The target is the CATRA-Associated Small Protein domain-containing protein from Amycolatopsis rifamycinica.

Target sequence: MFQDDADTRRIREAAGTVLADVLGWSTTPQHWNRIADLVTAIERAADRADTGAFDAAVADLELAVPVRSNRIERSARERGGIDDDLRERVNSLQHRIEGVADEENADDHSGESHR

Starting minibinder sequence: PSLYEVRQLFIELVKPISDYLDVEFFIRLRRYVMEEMKEDVEEMSEEEAIERIMEIMREYFRENGEEEKAEILEEYFRRRAA

Here is the predicted structure of the unmutated complex.
């Protein structure tokens, strides 16, 4: 991300929020494919420091939130959580958006194989 | 409101009806709304911005045969507008 102004900072915060939310979503594989495309759009915008594209892709991902679970869905009951590949992409993207390497103090999941 | 605040208002406005349509429709709708409002939004009050978003959405839903969604959203707005 390039220079911080108030809008860029707010957009970055919105991105962090929705990306964290995505990690807990439950939805169909078809919908996960769309979510993955939106994450790709965010990744590409961040790679170019294109704030407009970044904001648009983040807003689009916010609109992709799976609807409430209490309603009867269609027949297919293939809702599941985020897969490992997409989860890694989302985690990596969160790190890039924070623009920090202080994650070296974060938990090492290798060292927590025992919980 | 700022354009960022309009985007947030839009997202909150469509949440109640997101069950009824594909996310691709709402993505296109958001882009259309933001483009329609980009010039004058800072001169509006929040309520004026909401009304303008509703007007744009209602027109867009009508053009796409989704008039029932416009009615649902309008009812939602009435409940919100304390």
């Amino acid at each position: 991300m390039f220079q911080d102004d108030a809008d860029t900072r707010r957009i970055r915060e919105a991105a962090g929020t929705v990306l964290a939310d995505v990690l807990g979503w439950s939805t169909t594989p078809q919908h996960w494919n769309r979510i993955a495309d939106l994450v790709t759009a965010i990744e590409r915008a961040a790679d170019r420091a294109d704030t407009g594209a970044f904001d648009a892709a983040v807003a689009d991902l916010e609109l992709a939130v799976p609807v409430r679970s209490n309603r009867i869905e269609r027949s297919a009951r293939e809702r599941g959580g985020i897969d490992d590949d997409l989860r890694e992409r989302v985690n990596s993207l969160q790190h890039r958006i924070e623009g920090v390497a202080d994650e070296e103090n974060a938990d090492d999941h290798s060292g927590e194989s025992h919980r | 409101p700022s354009l960022y605040e309009v985007r947030q208002l839009f997202i909150e406005l469509v949440k109640p009806i997101s069950d009824y349509l594909d996310v691709e429709f709402f993505i296109r709708l958001r882009r259309y709304v933001m483009e329609e409002m980009k010039e004058d939004v800072e001169e509006m009050s929040e309520e004026e911005a909401i009304e303008r978003i509703m007007e744009i959405m209602r027109e867009y839903f009508r053009e796409n045969g989704e008039e029932e969604k416009a009615e649902i959203l309008e009812e939602y707005f009435r409940r919100r507008a304390a």

All structures and binding outcomes here come from prediction, and none has been measured.

## Position 22

What does Asp22Leu do in the binder's second helix? The modelled interface deteriorates sharply, and the starting design remains the incumbent. Asp22 has no steady target contact, and with leucine the binder cannot be placed reliably, so contacts offer no explanation.

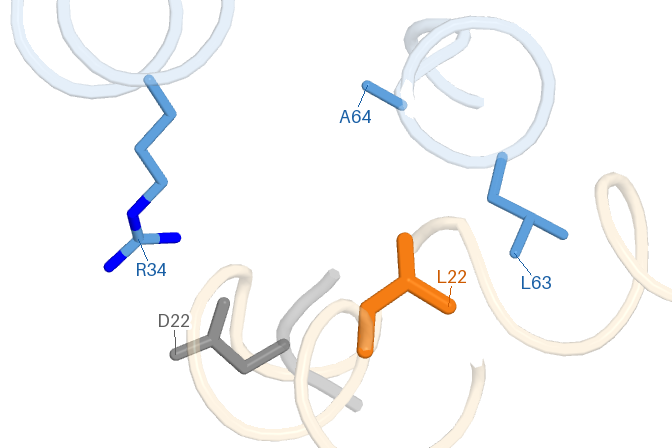
Asp22Leu laid onto the earlier pose, with the old side chain gray, the new one orange, and target Arg34, Leu63 and Ala64 blue. Only one of the repeated predictions is pictured each time, with dashes for its possible hydrogen bonds; the text counts only contacts that most of the models share.

## Positions 20 and 23

How does Tyr20Glu + Val23Leu fare on the same helix? The modelled interface improves, making this variant the incumbent. Tyr20 has no steady partner, whereas Glu20 hydrogen-bonds to target Thr27 and rests against His31. Leu23 keeps valine's contact with target Ala64 and also reaches His31, Arg34 and Leu63. Either the polar bond or the longer hydrophobic reach could be responsible.

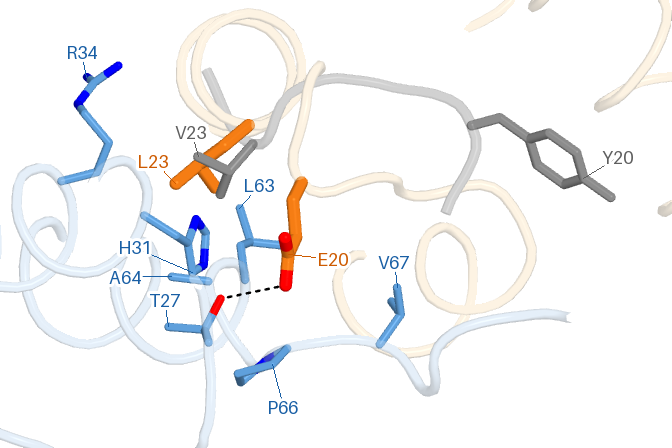
Tyr20Glu + Val23Leu with target Thr27, His31, Arg34, Leu63 and Ala64.

## Glutamine at position 4

What about Tyr4Gln, in the first helix? It is computed to be unfavorable. Tyrosine lies against target Arg10 and Ile11, but glutamine retains only Arg10, suggesting that a polar amide covers the hydrophobic isoleucine poorly.

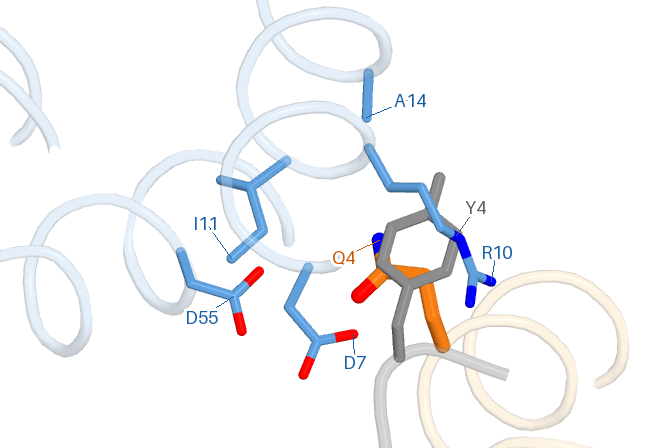
Tyr4Gln with target Arg10, Ile11 and Ala14.

## Phenylalanine at position 4

And if the replacement is Tyr4Phe? The modelled interface improves, and Phe4 joins the incumbent. The ring still meets target Arg10 and Ile11 and adds Ala14. Shedding the hydroxyl probably lets it settle better onto this largely nonpolar patch.

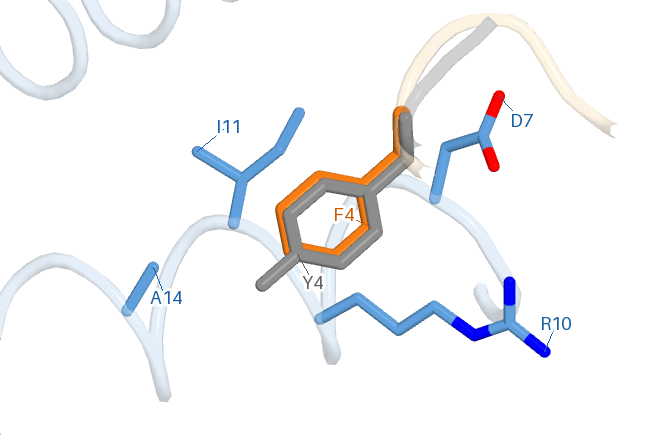
Tyr4Phe with target Arg10, Ile11 and Ala14.

## Position 24

Does shortening a second-helix acid through Glu24Asp matter? The prediction hardly moves, so Glu24 stays. Aspartate keeps the salt bridge to target Arg34 but loses the packing against it, and binder Glu5 loses its bridge to target Arg10. These losses appear tolerable.

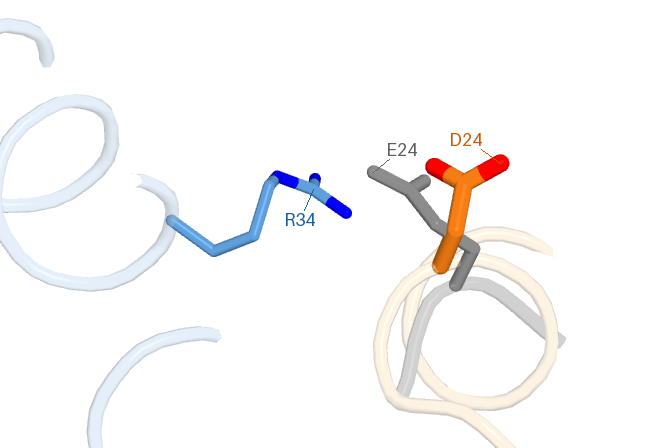
Glu24Asp with target Arg34.

## Position 21

What follows from Leu21Ser, also in the second helix? It is computed to be favorable and is carried forward. Neither side chain steadily touches the target, but binder Val14 now meets target Leu63, so the benefit may be indirect.

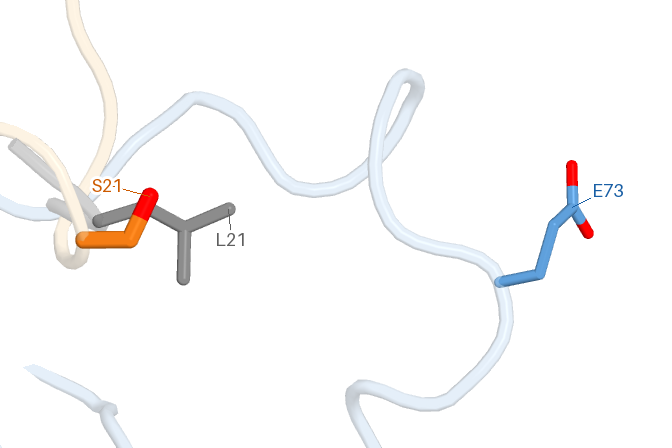
Leu21Ser with target Glu73.

## Position 39

Farther along that helix, what does Glu39Gly do? The modelled interface is essentially unchanged, and the incumbent stands. Neither residue engages the target, which probably accounts for the indifference.

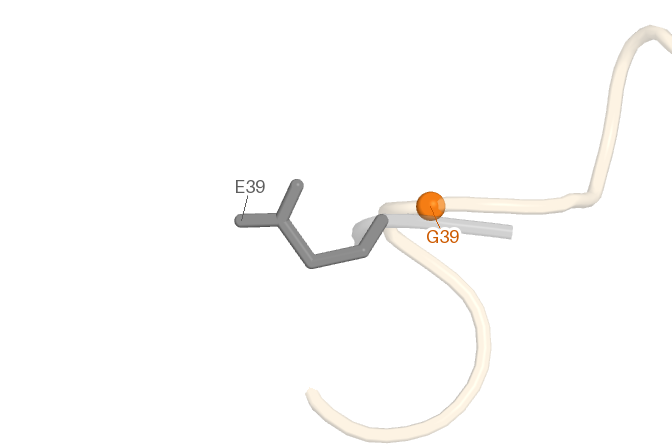
Glu39Gly, with no target residue close enough to draw.

## Position 27

How does the second helix take Ile27Trp? The modelled interface deteriorates. Isoleucine leans on target Asp60, and tryptophan adds Leu38, Leu63 and a hydrogen bond to the Asp60 backbone. However, binder Leu23 loses target His31, and binder Arg30 loses its hydrogen bond to the backbone of target Ala56. The bulky ring seems to gain contacts at its neighbors' expense.

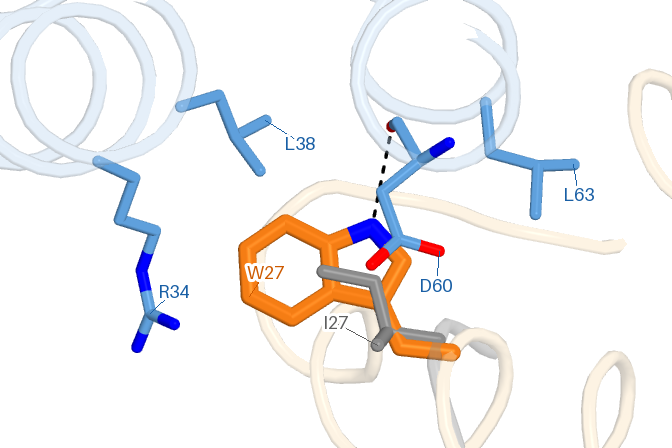
Ile27Trp with target Arg34, Leu38, Asp60 and Leu63.

## Position 11

What would you expect of Ile11Thr in the first helix? This variant is computed to be unfavorable. Isoleucine presses against target Glu62 and Leu63, which the smaller, more polar threonine only grazes. Binder Arg7 gains a hydrogen bond to the target backbone at Asp55, while binder Arg30 loses its own at Ala56. Hydrophobic bulk probably matters here.

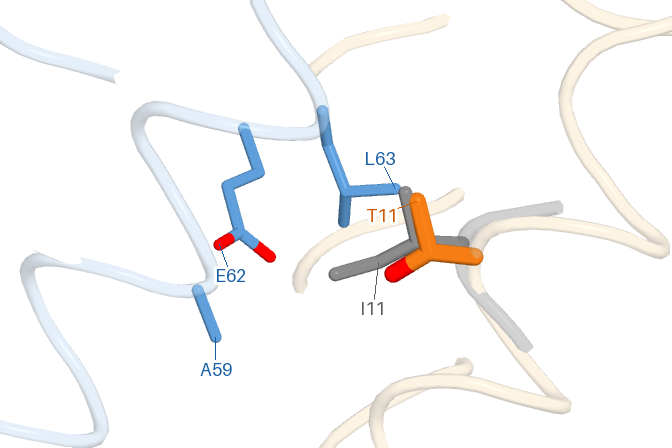
Ile11Thr with target Ala59, Glu62 and Leu63.

## Positions 2, 4 and 8

Near the binder's amino terminus, what comes of Ser2Asn + Phe4Met + Gln8Arg? The modelled interface deteriorates greatly. Methionine keeps target Ile11 but gives up Arg10 and Ala14, while positions 2 and 8 lose faint contacts with target Arg10 and Glu62, respectively. Losing the ring is a plausible cause, though no replacement is tested alone.

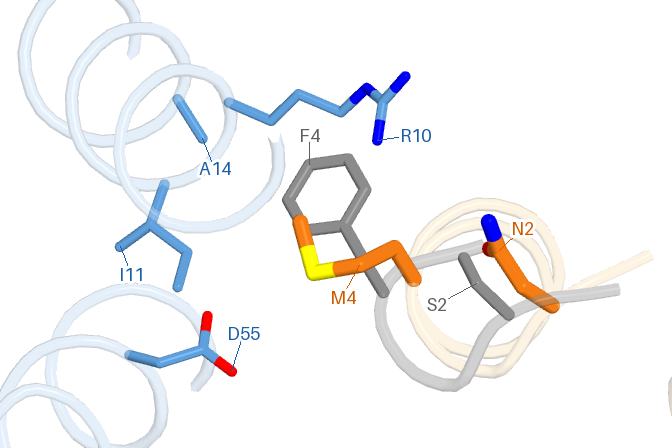
Ser2Asn + Phe4Met with target Arg10, Ile11, Ala14 and Asp55.

## Position 44

Does Met44Leu, in a binder loop, change anything? It is computed to be about neutral and is not kept. Both hydrophobic side chains lack a steady partner on the target.

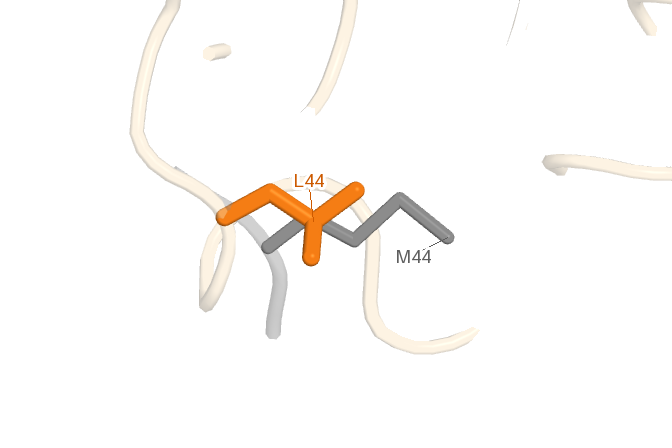
Met44Leu, with no target residue near enough to show.

## Asparagine at position 30

What happens with Arg30Asn in the second helix? It is computed to be strongly unfavorable. Arginine forms a salt bridge with target Asp60, hydrogen-bonds to the Ala56 backbone and lies across Ala59 and Leu63. The short, polar asparagine keeps only Leu63, and binder Arg7 loses its bridge to target Glu62. The disturbance thus appears to spread beyond position 30.

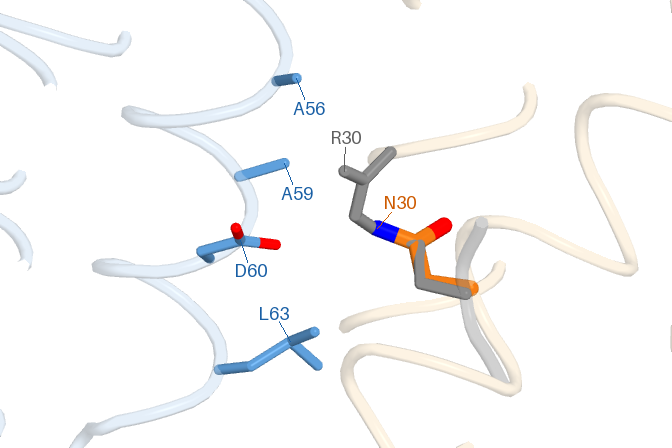
Arg30Asn with target Ala56, Ala59, Asp60 and Leu63.

## Positions 5, 19 and 26

How does Glu5Asp + Asp19Pro + Phe26Lys, spanning the first two helices, turn out? The modelled interface improves, and all three enter the incumbent. Asp5 preserves the salt bridge to target Arg10. Where Asp19 merely brushes target Val67, Pro19 sits against His31 and Ala64. Lys26 turns a glancing contact with target Leu63 into packing plus a backbone hydrogen bond, as its long carbon chain and terminal amine allow. Binder Val14 loses that same leucine. The credit cannot be divided among the replacements.

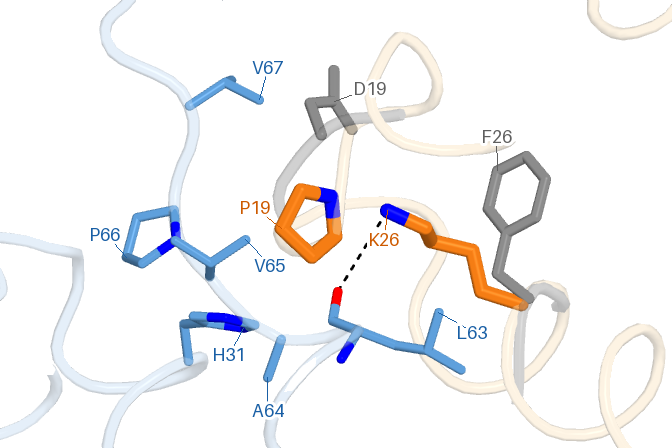
Asp19Pro + Phe26Lys with target His31, Leu63, Ala64 and Val67.

## Position 15

In the loop between those helices, what does Lys15Asn bring? The modelled interface deteriorates. Lysine only skims target Val67, whereas asparagine hydrogen-bonds to the Glu62 backbone and touches Leu63. But binder Pro19 comes away from target His31 and Ala64, which may outweigh the gain.

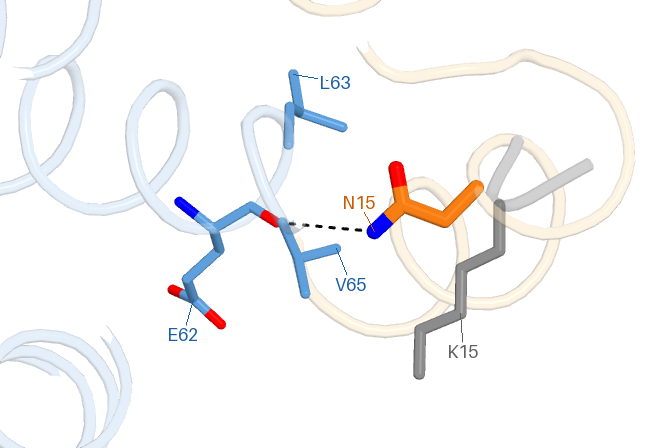
Lys15Asn with target Glu62, Leu63 and Val65.

## Positions 15 and 28

Does a second-helix companion, giving Lys15Asn + Arg28Ala, alter the answer? This pair is also computed to be unfavorable. Asn15 makes the same contacts and adds target Val65, yet binder Pro19 again loses its partners. Position 28 has no steady target contact either way.

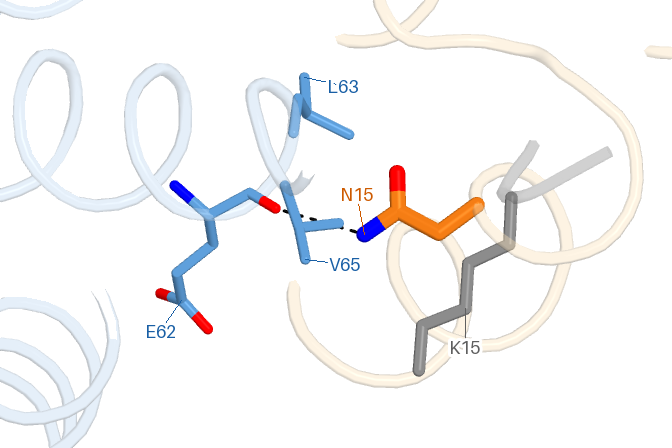
Lys15Asn in the paired variant, with target Glu62, Leu63 and Val65.

## Position 81

What of Ala81Arg, in the fourth helix? The modelled interface deteriorates, although neither residue engages the target. Binder Pro19 loses target His31 and Ala64, and binder Leu23 loses target Arg34. How the replacement causes this is unclear from the contacts.

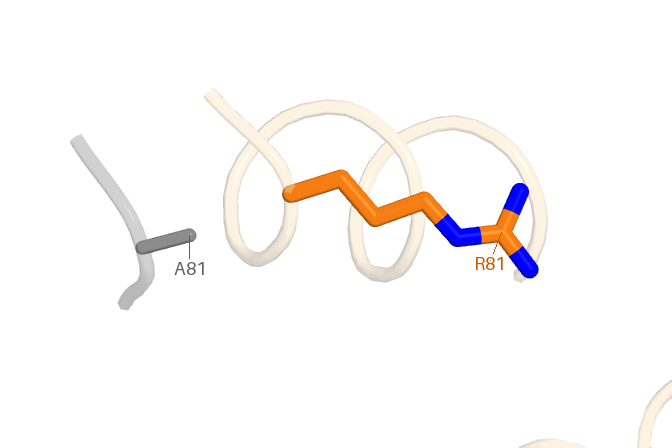
Ala81Arg, with the old binder laid onto the new pose and no target residue close enough to draw.

## Positions 12, 15 and 61

Where does Glu12Lys + Lys15Asn + Phe61Leu lead? The combination is computed to be highly unfavorable. Asn15 only grazes target Glu62, Leu63 and Val65, and binder Pro19 again loses its packing. Positions 12 and 61, in the first and third helices, have no steady target contact before or after, so their share is unknown.

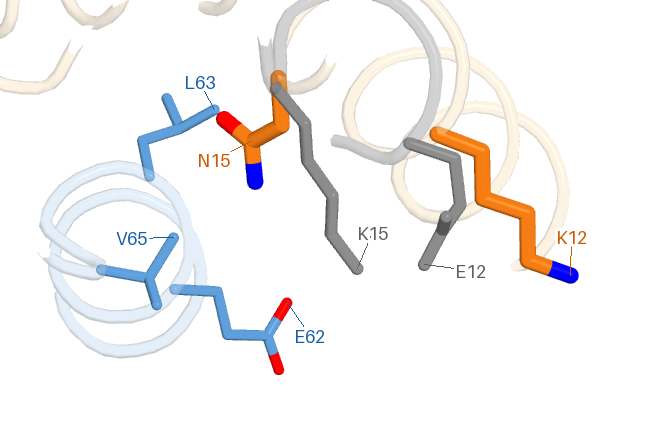
Glu12Lys + Lys15Asn with target Glu62, Leu63 and Val65.

## Leucine at position 30

How does Arg30Leu compare with the incumbent? The modelled interface holds about level, and Arg30 stays. Leucine retains only target Leu63, just as asparagine does, so arginine's salt bridge and hydrogen bond appear dispensable. Leucine's hydrophobicity or greater preference for helices may explain why it is tolerated and asparagine is not.

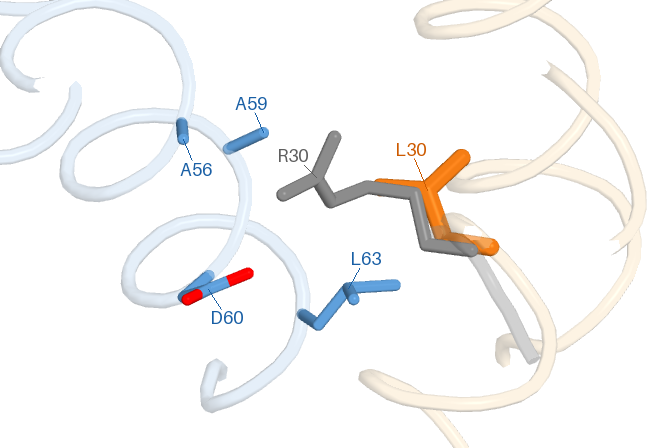
Arg30Leu with target Ala56, Ala59, Asp60 and Leu63.

## What the predictions favor

The best design carries Tyr4Phe + Glu5Asp + Asp19Pro + Tyr20Glu + Leu21Ser + Val23Leu + Phe26Lys. Its interface is confidently modelled and computed to be far more favorable than the starting one.

Final sequence: PSLFDVRQLFIELVKPISPESDLEFKIRLRRYVMEEMKEDVEEMSEEEAIERIMEIMREYFRENGEEEKAEILEEYFRRRAA

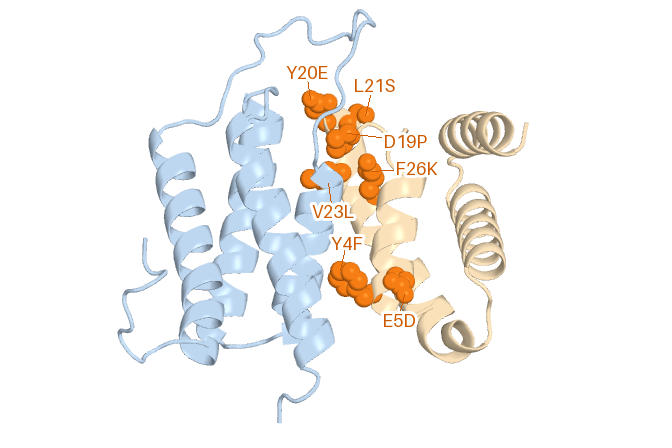
The final complex, with the target pale blue, the binder pale orange, and side chains that differ from the start as orange spheres.

On the binder's first helix, the predictions favor a nonpolar ring at position 4 against target Arg10 and Ile11, and an acid at 5 beside that arginine. Binder Arg7 pairs with target Asp55 and Glu62, while hydrophobic residues at 10 and 11 cover target Leu63.

On the second helix, they favor Pro19, Glu20 and Leu23 around target His31, and lysine at 26 against target Leu63, though these arrive in groups. An acid at 24 meets target Arg34, position 27 prefers isoleucine to tryptophan, and position 30 accepts arginine or leucine. Serine is preferred to leucine at 21, despite making no steady contact.

The predictions argue against smaller polar residues at binder positions 4, 11 and 30, as well as asparagine at 15, leucine at 22 and arginine at 81. They also caution against new contacts that come at the cost of neighboring ones.